Researcher: A tryptophan sits amid the strands that form the binding site on our target, a bacterial DUF4440 domain-containing protein.

The target sequence is: METMRKLIICSILCLSWMGYAQTEVGNIQKEIDQTVWKPFINAFETLDGEALNATYANDVLRVTPDGIDTENAFKSKNLERFKKNKEDSVSISLDFWFDSRHTNATASYEVGFYRIGFTDKEGNTNFSHGQFHIVLKKIDGHWKITQDWDMAKINGQAITETDFAKQEPMQF

The starting minibinder, 73 residues long, is: MFKELAEEVAEDIRRYRAGEISMKEAKARIARSAKDFLNRNQPFELSLIPFEVKFFRLLARGKLDEILELLSQ

Structure prediction before any mutation:
Amino acid sequence: METMRKLIICSILCLSWMGYAQTEVGNIQKEIDQTVWKPFINAFETLDGEALNATYANDVLRVTPDGIDTENAFKSKNLERFKKNKEDSVSISLDFWFDSRHTNATASYEVGFYRIGFTDKEGNTNFSHGQFHIVLKKIDGHWKITQDWDMAKINGQAITETDFAKQEPMQF
Amino acid sequence: MFKELAEEVAEDIRRYRAGEISMKEAKARIARSAKDFLNRNQPFELSLIPFEVKFFRLLARGKLDEILELLSQ
Repeated sequence: METMRKLIICSILCLSWMGYAQTEVGNIQKEIDQTVWKPFINAFETLDGEALNATYANDVLRVTPDGIDTENAFKSKNLERFKKNKEDSVSISLDFWFDSRHTNATASYEVGFYRIGFTDKEGNTNFSHGQFHIVLKKIDGHWKITQDWDMAKINGQAITETDFAKQEPMQF
Repeated sequence: MFKELAEEVAEDIRRYRAGEISMKEAKARIARSAKDFLNRNQPFELSLIPFEVKFFRLLARGKLDEILELLSQ
């Protein structure tokens, strides 16, 4: 009787602790979603390069097929590209989903797939696909992107709409 | 644990030192090899972040021997 009661209480405490840990990670990921990813997507959809750049830290490691940028050169390019898109009446959509997220109180490593849609002034849409690997860190109480690399190919194979269609895009 | 990546990196370094490819091309090939290697060895863990930062910052600076040393550990 007494031994069985102690065993049941111990099991309940273990389950409660596991539930708190899972809730904490989920709450952190929701904070990242609301304070980074939702503004990030909105910046693309409104062609706001300043808002896009604000989701990044001051010191960023960016790796693309074009090279390794440790000098924030990509931030100026974001401004130039969005200005050009406005001048050409091009609109942008951005959709993505996470393949994995590994999160603690100070860092998150987020891997996923994206699709960028470019719609010209005549309504014709062209898509570009890729894979992202993004690290975020909590810096002075704020989540910021500190590492960002993307790929248009995996092992020499282009990433396609078929690859992107494997999961539903995130809704924020 | 990085033997396969180290072999690919060493070949690109050899080609650069032989004058067969530029530093810019060596950096691009090594970065692609590292990204493909990391993708093959999922899942991505938070413990990889220090290695990735060190690897790609060394590569950006063209510190090719230091990259080989990093991969040998």

Modeller: That tryptophan is W149, and the binder faces its sheet with helices 2 and 3 and their connecting loop. All structures and binding effects here are computed rather than measured, so they may be mistaken. Each candidate is compared with the baseline, the best design so far.

Researcher: How does I to W at position 49, in helix 3, fare against the start?

Modeller: It is predicted to fare far worse. Binder I49 rests against target Y109 and V135, whereas the variant has no reliable placement. The indole may be too bulky there.

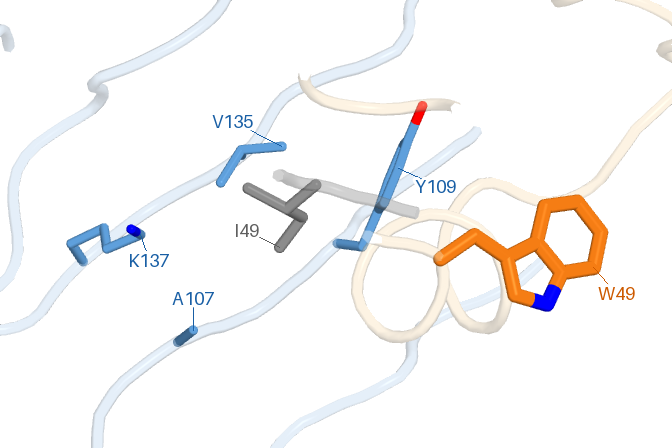
I to W at position 49 on the baseline pose, with the old side chain gray, the new one orange, and target residues including Y109 and V135 blue. Throughout, dashed lines are the polar contacts of just the one model drawn; the description keeps to bonds found in a majority of the models.

Researcher: How does F to R at position 56, in helix 3, affect the favourability of binding?

Modeller: Predicted favourability drops sharply. Binder F56 covers target L61 and V63. Arginine hydrogen-bonds to the L61 backbone and reaches target Q147 and W149, but leaves V63. A charged group probably suits this greasy patch poorly.

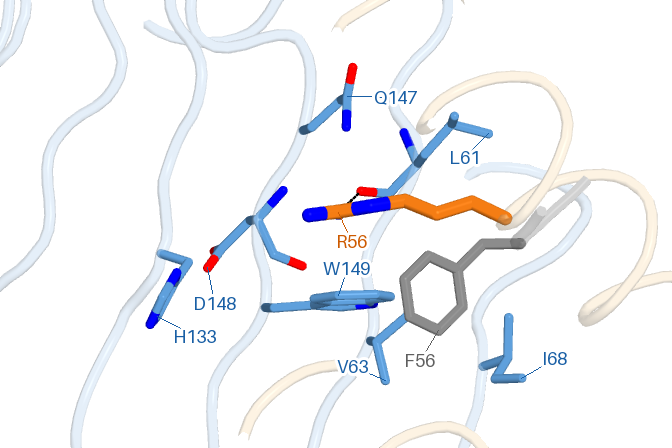
F to R at position 56, with target L61, V63, Q147 and W149.

Researcher: Gain, loss or no change from K to F at position 35, in helix 2?

Modeller: A large predicted loss. The ring keeps lysine's contacts with target W149 and M151 and adds D150. However, binder D36 loses its hydrogen bond to target N155, so accommodating the ring may disturb its neighbours.

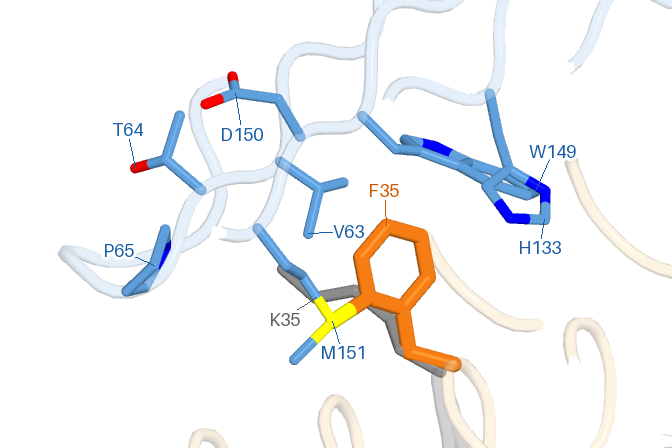
K to F at position 35, with target W149, D150 and M151.

Researcher: Might F to L at position 44, in the loop, bind more poorly?

Modeller: Yes, much poorer binding is expected. Binder F44 lies against target Y109, V111 and H133, and its backbone hydrogen-bonds to H102. Leucine only grazes Y109 and H133, and the binder shifts, perhaps because the smaller side chain cannot span that surface.

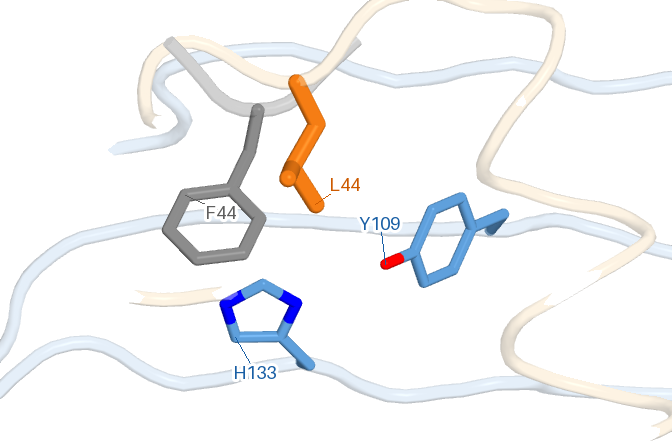
F to L at position 44, overlaid on the variant's pose, with target Y109 and H133.

Researcher: How does L to S at position 46, early in helix 3, compare?

Modeller: Far worse, by prediction. Binder L46 nestles against target H102, N104, A107 and S108. Serine offers little nonpolar surface to replace it, though without a dependable pose that explanation is tentative.

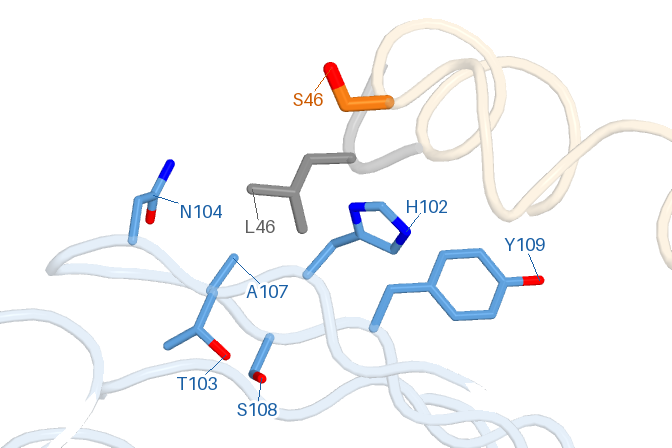
L to S at position 46 on the baseline pose, with target H102, N104, A107 and S108.

Researcher: What happens to favourability with R to N at position 57, in helix 3?

Modeller: It is computed to fall steeply. Binder R57 forms a salt bridge with target D59, which short, neutral asparagine cannot reproduce. That may be the cause, although the variant's placement is uncertain.

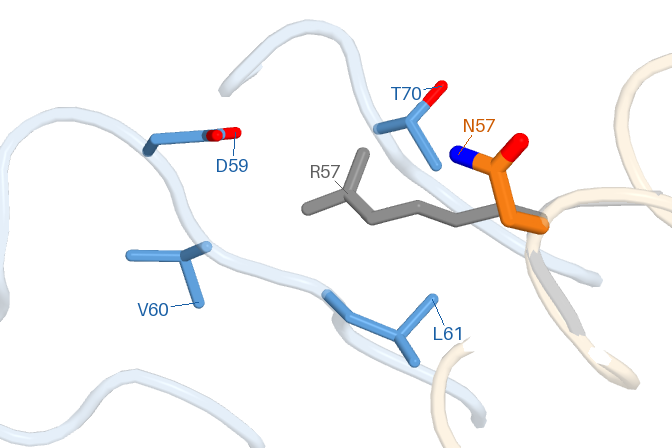
R to N at position 57 on the baseline pose, with target D59 and L61.

Researcher: Is V to E at position 53, in helix 3, a gain or a loss?

Modeller: A predicted gain. Valine only brushes target L61 and Q147, while glutamate forms a salt bridge with target K137. The charge pairing seems to outweigh a lost hydrogen bond between binder E52 and target Q147. This candidate becomes the baseline.

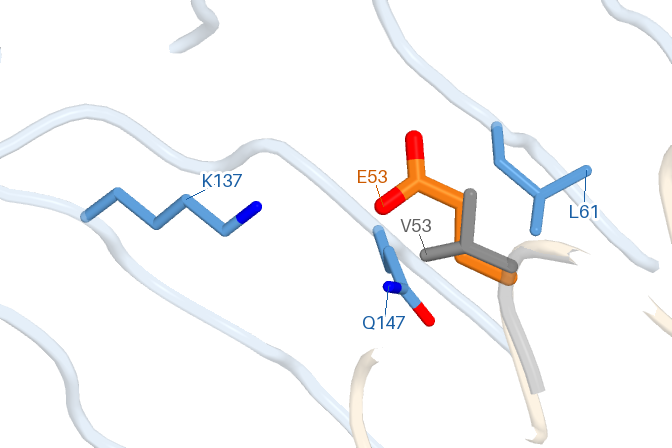
V to E at position 53, with target L61, K137 and Q147.

Researcher: Would K to A at position 35 weaken binding?

Modeller: Yes, weaker binding is expected. In this baseline lysine touches target M151, and alanine touches both M151 and W149. Binder F44 and L46 lose some packing, but the contacts offer no clear cause.

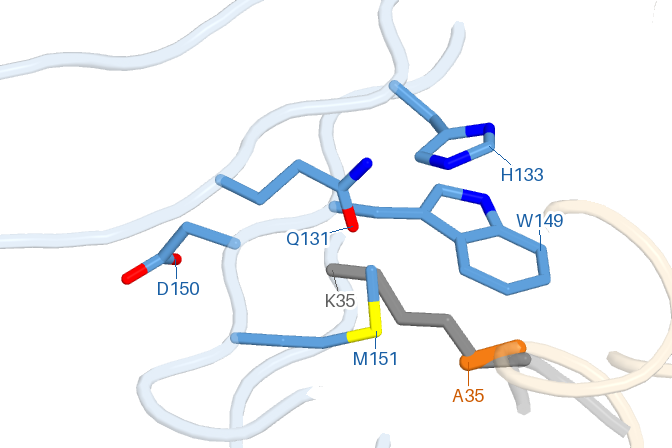
K to A at position 35, with target W149 and M151.

Researcher: How does F to S at position 56 fare?

Modeller: It is predicted to fare worse. The ring now spans target L61, V63 and W149, while serine reaches only L61, probably leaving the hydrophobic patch underfilled.

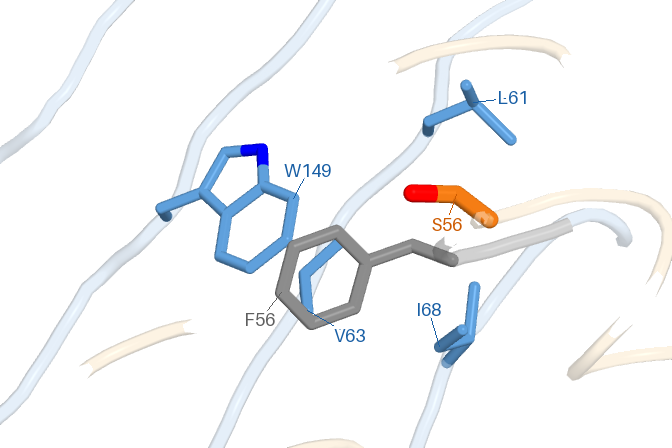
F to S at position 56, with target L61, V63 and W149.

Researcher: How does favourability respond to D to L at position 36, in helix 2?

Modeller: Modelled favourability goes down greatly. Binder D36 hydrogen-bonds to the backbone of N155 in a target loop. Leucine's side chain cannot accept that bond and finds no lasting contact, which likely removes an anchor.

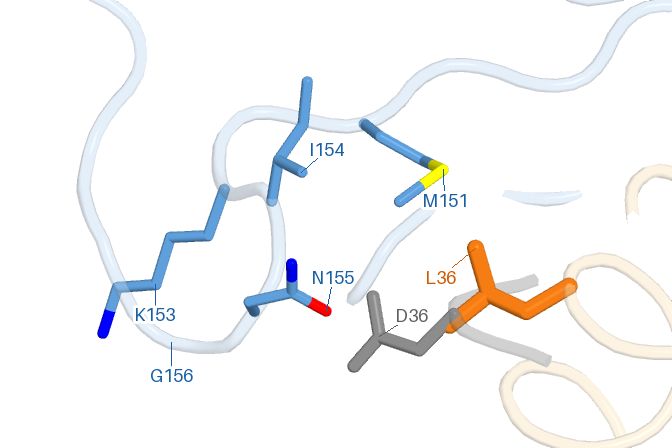
D to L at position 36, with target K153, I154 and N155.

Researcher: Gain, loss or no change from E to F at position 53?

Modeller: A large computed loss. Phenylalanine cannot keep glutamate's salt bridge with target K137, and no trustworthy pose emerges. Charge appears more useful here than hydrophobic bulk.

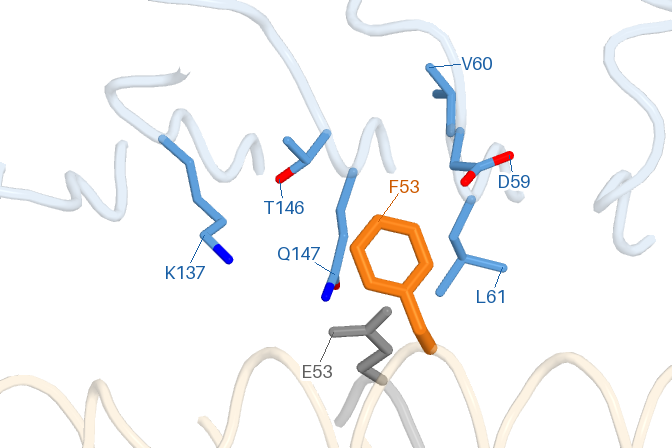
E to F at position 53, with target L61, K137 and Q147.

Researcher: Might K to G at position 35 bind more poorly?

Modeller: No, it is expected to bind better, and G35 joins E53 in the baseline. Lysine's packing against target M151 gives way to a faint touch on W149 and M151. Binder L38 gains target H133, and binder E52 regains its bond to target Q147. Having no side chain may let the helix settle differently, though alanine's result rules out a simple size trend.

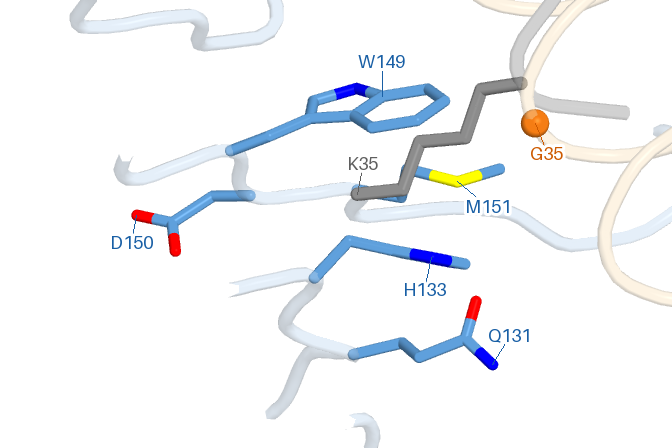
K to G at position 35, with target H133, W149 and M151.

Researcher: How does A to W at position 31, in helix 2, compare with that baseline?

Modeller: Worse, in the predictions. Alanine skims target W149, whereas tryptophan spreads over target V63, T64, P65 and M151. The added contacts do not explain the decline.

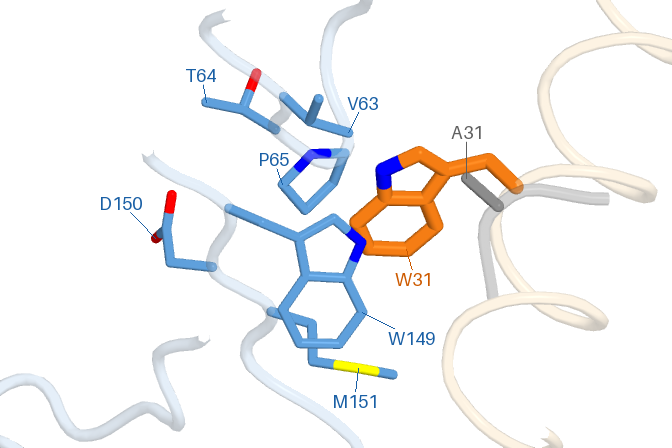
A to W at position 31, with target V63, T64, P65 and M151.

Researcher: What does L to R at position 38, in helix 2, do to favourability?

Modeller: It is predicted to go down. Arginine retains leucine's contacts with target H133 and W149, adds Y109 and hydrogen-bonds to Q147. Binder L46 and I49 lose some packing, however, and partly burying a charge may cost more than the new bond returns.

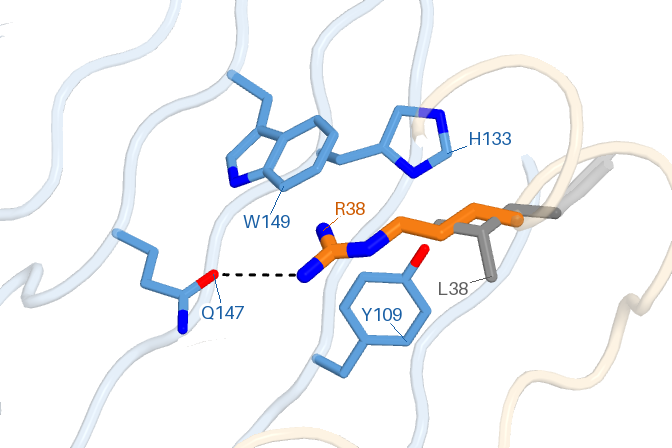
L to R at position 38, with target Y109, H133, Q147 and W149.

Researcher: Gain or loss from L to N at position 46?

Modeller: A large predicted loss. Leucine here lies across target H102, T103, N104, S108 and Y109. Asparagine hydrogen-bonds to H102 but abandons the rest. As with serine, a polar group seems a poor substitute for broad packing.

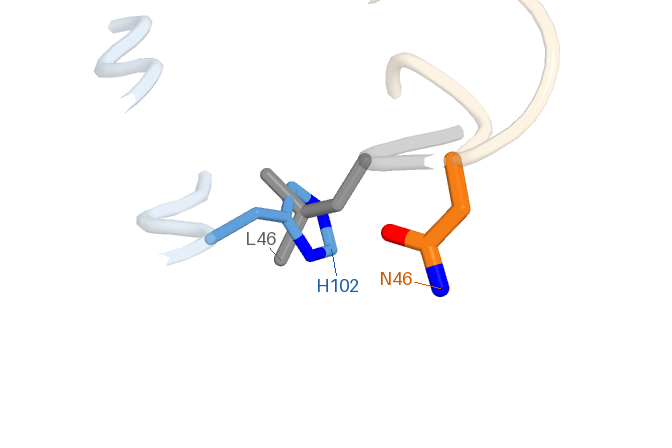
L to N at position 46, overlaid on the variant's pose, with target H102.

Researcher: Would N to D at position 39, in helix 2, weaken binding?

Modeller: Yes, poorer binding is expected. Aspartate keeps asparagine's hydrogen bond to target Q131 and adds contact with I154, but sits near target D99, where the like charges probably repel.

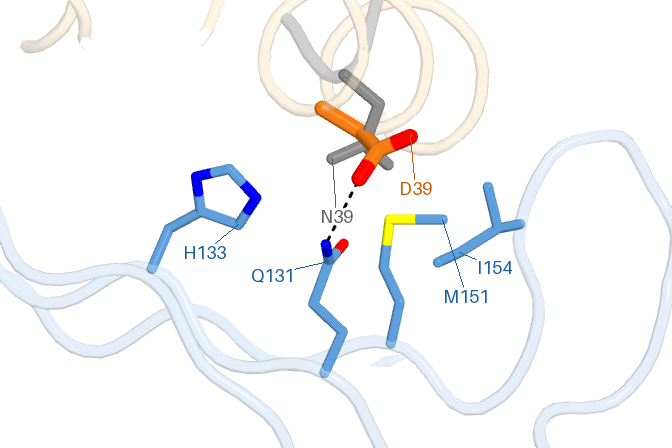
N to D at position 39, with target Q131, H133 and I154.

Researcher: How does E to L at position 45, at the start of helix 3, fare?

Modeller: It is predicted to fare better, so L45 is carried forward. Glutamate has no persistent partner, while leucine settles against target H102 and Y109, whose rings plausibly suit a nonpolar neighbour. Binder Q42 also gains hydrogen bonds to target S100 and H102, as does binder N39 to target H133.

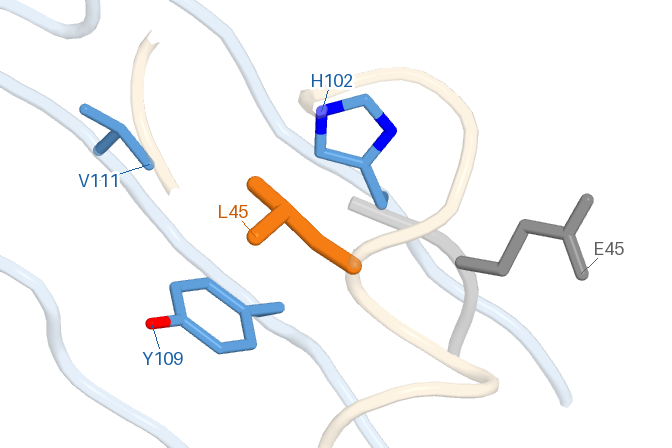
E to L at position 45, with target H102, Y109 and V111.

Researcher: How is favourability affected by I to H at position 49?

Modeller: Computed favourability falls sharply. Isoleucine's packing against target Y109 and V135 disappears, histidine finds no stable contact, and the binder sits differently. Together with tryptophan's result, this suggests a preference for a compact aliphatic side chain.

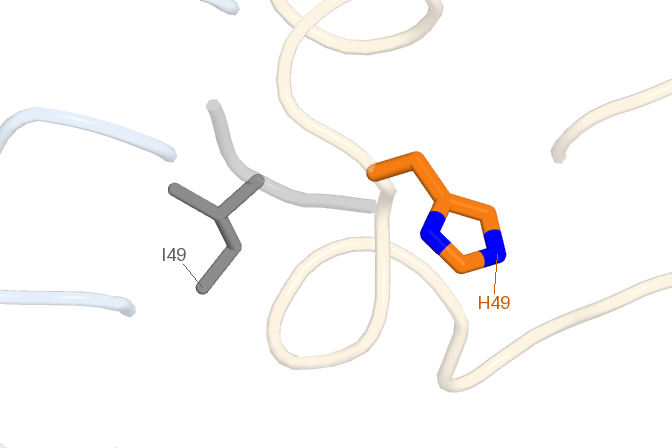
I to H at position 49, with the baseline binder overlaid on the variant's pose.

Researcher: Which candidate ranks highest overall?

Modeller: The one combining V to E at position 53, K to G at position 35 and E to L at position 45. It is predicted to bind far better than the start, with a confidently modelled interface.

Its sequence is: MFKELAEEVAEDIRRYRAGEISMKEAKARIARSAGDFLNRNQPFLLSLIPFEEKFFRLLARGKLDEILELLSQ

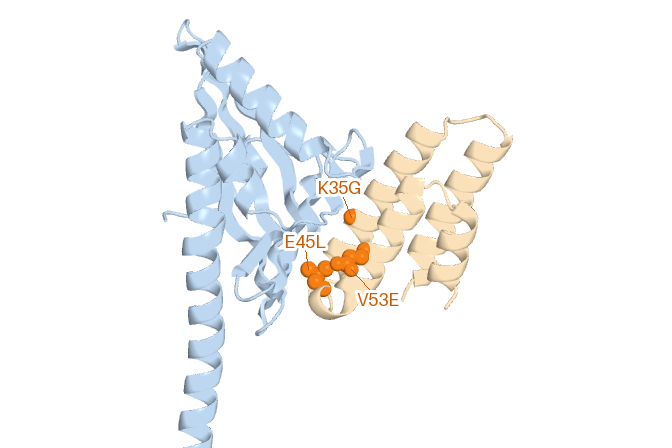
The whole final complex, with the target pale blue, the binder pale orange and side chains that differ from the start as orange spheres.

Researcher: What does this target want from a binder?

Modeller: The predictions favour well-fitted nonpolar side chains across the sheet. On the binder, that means L45 and L46 around target H102, I49 against target Y109 and V135, L38 on target W149, and aromatic F56 over target L61, V63, I68 and W149. Phenylalanine is also preferred to leucine at binder position 44 in the starting design, although its contacts fade in later baselines.

Around that core, they favour matched polar partners: binder E53 with target K137, binder R57 with target D59, binder D36 with the target's N155 backbone, and neutral binder N39 with target Q131 and H133. Glycine ranks best of the residues tried at binder position 35.

They disfavour large rings at binder positions 31, 35, 49 and 53, polar or charged replacements at 38, 46, 49 and 56, and negative charge near target D99. Extra contacts alone do not ensure better predicted binding.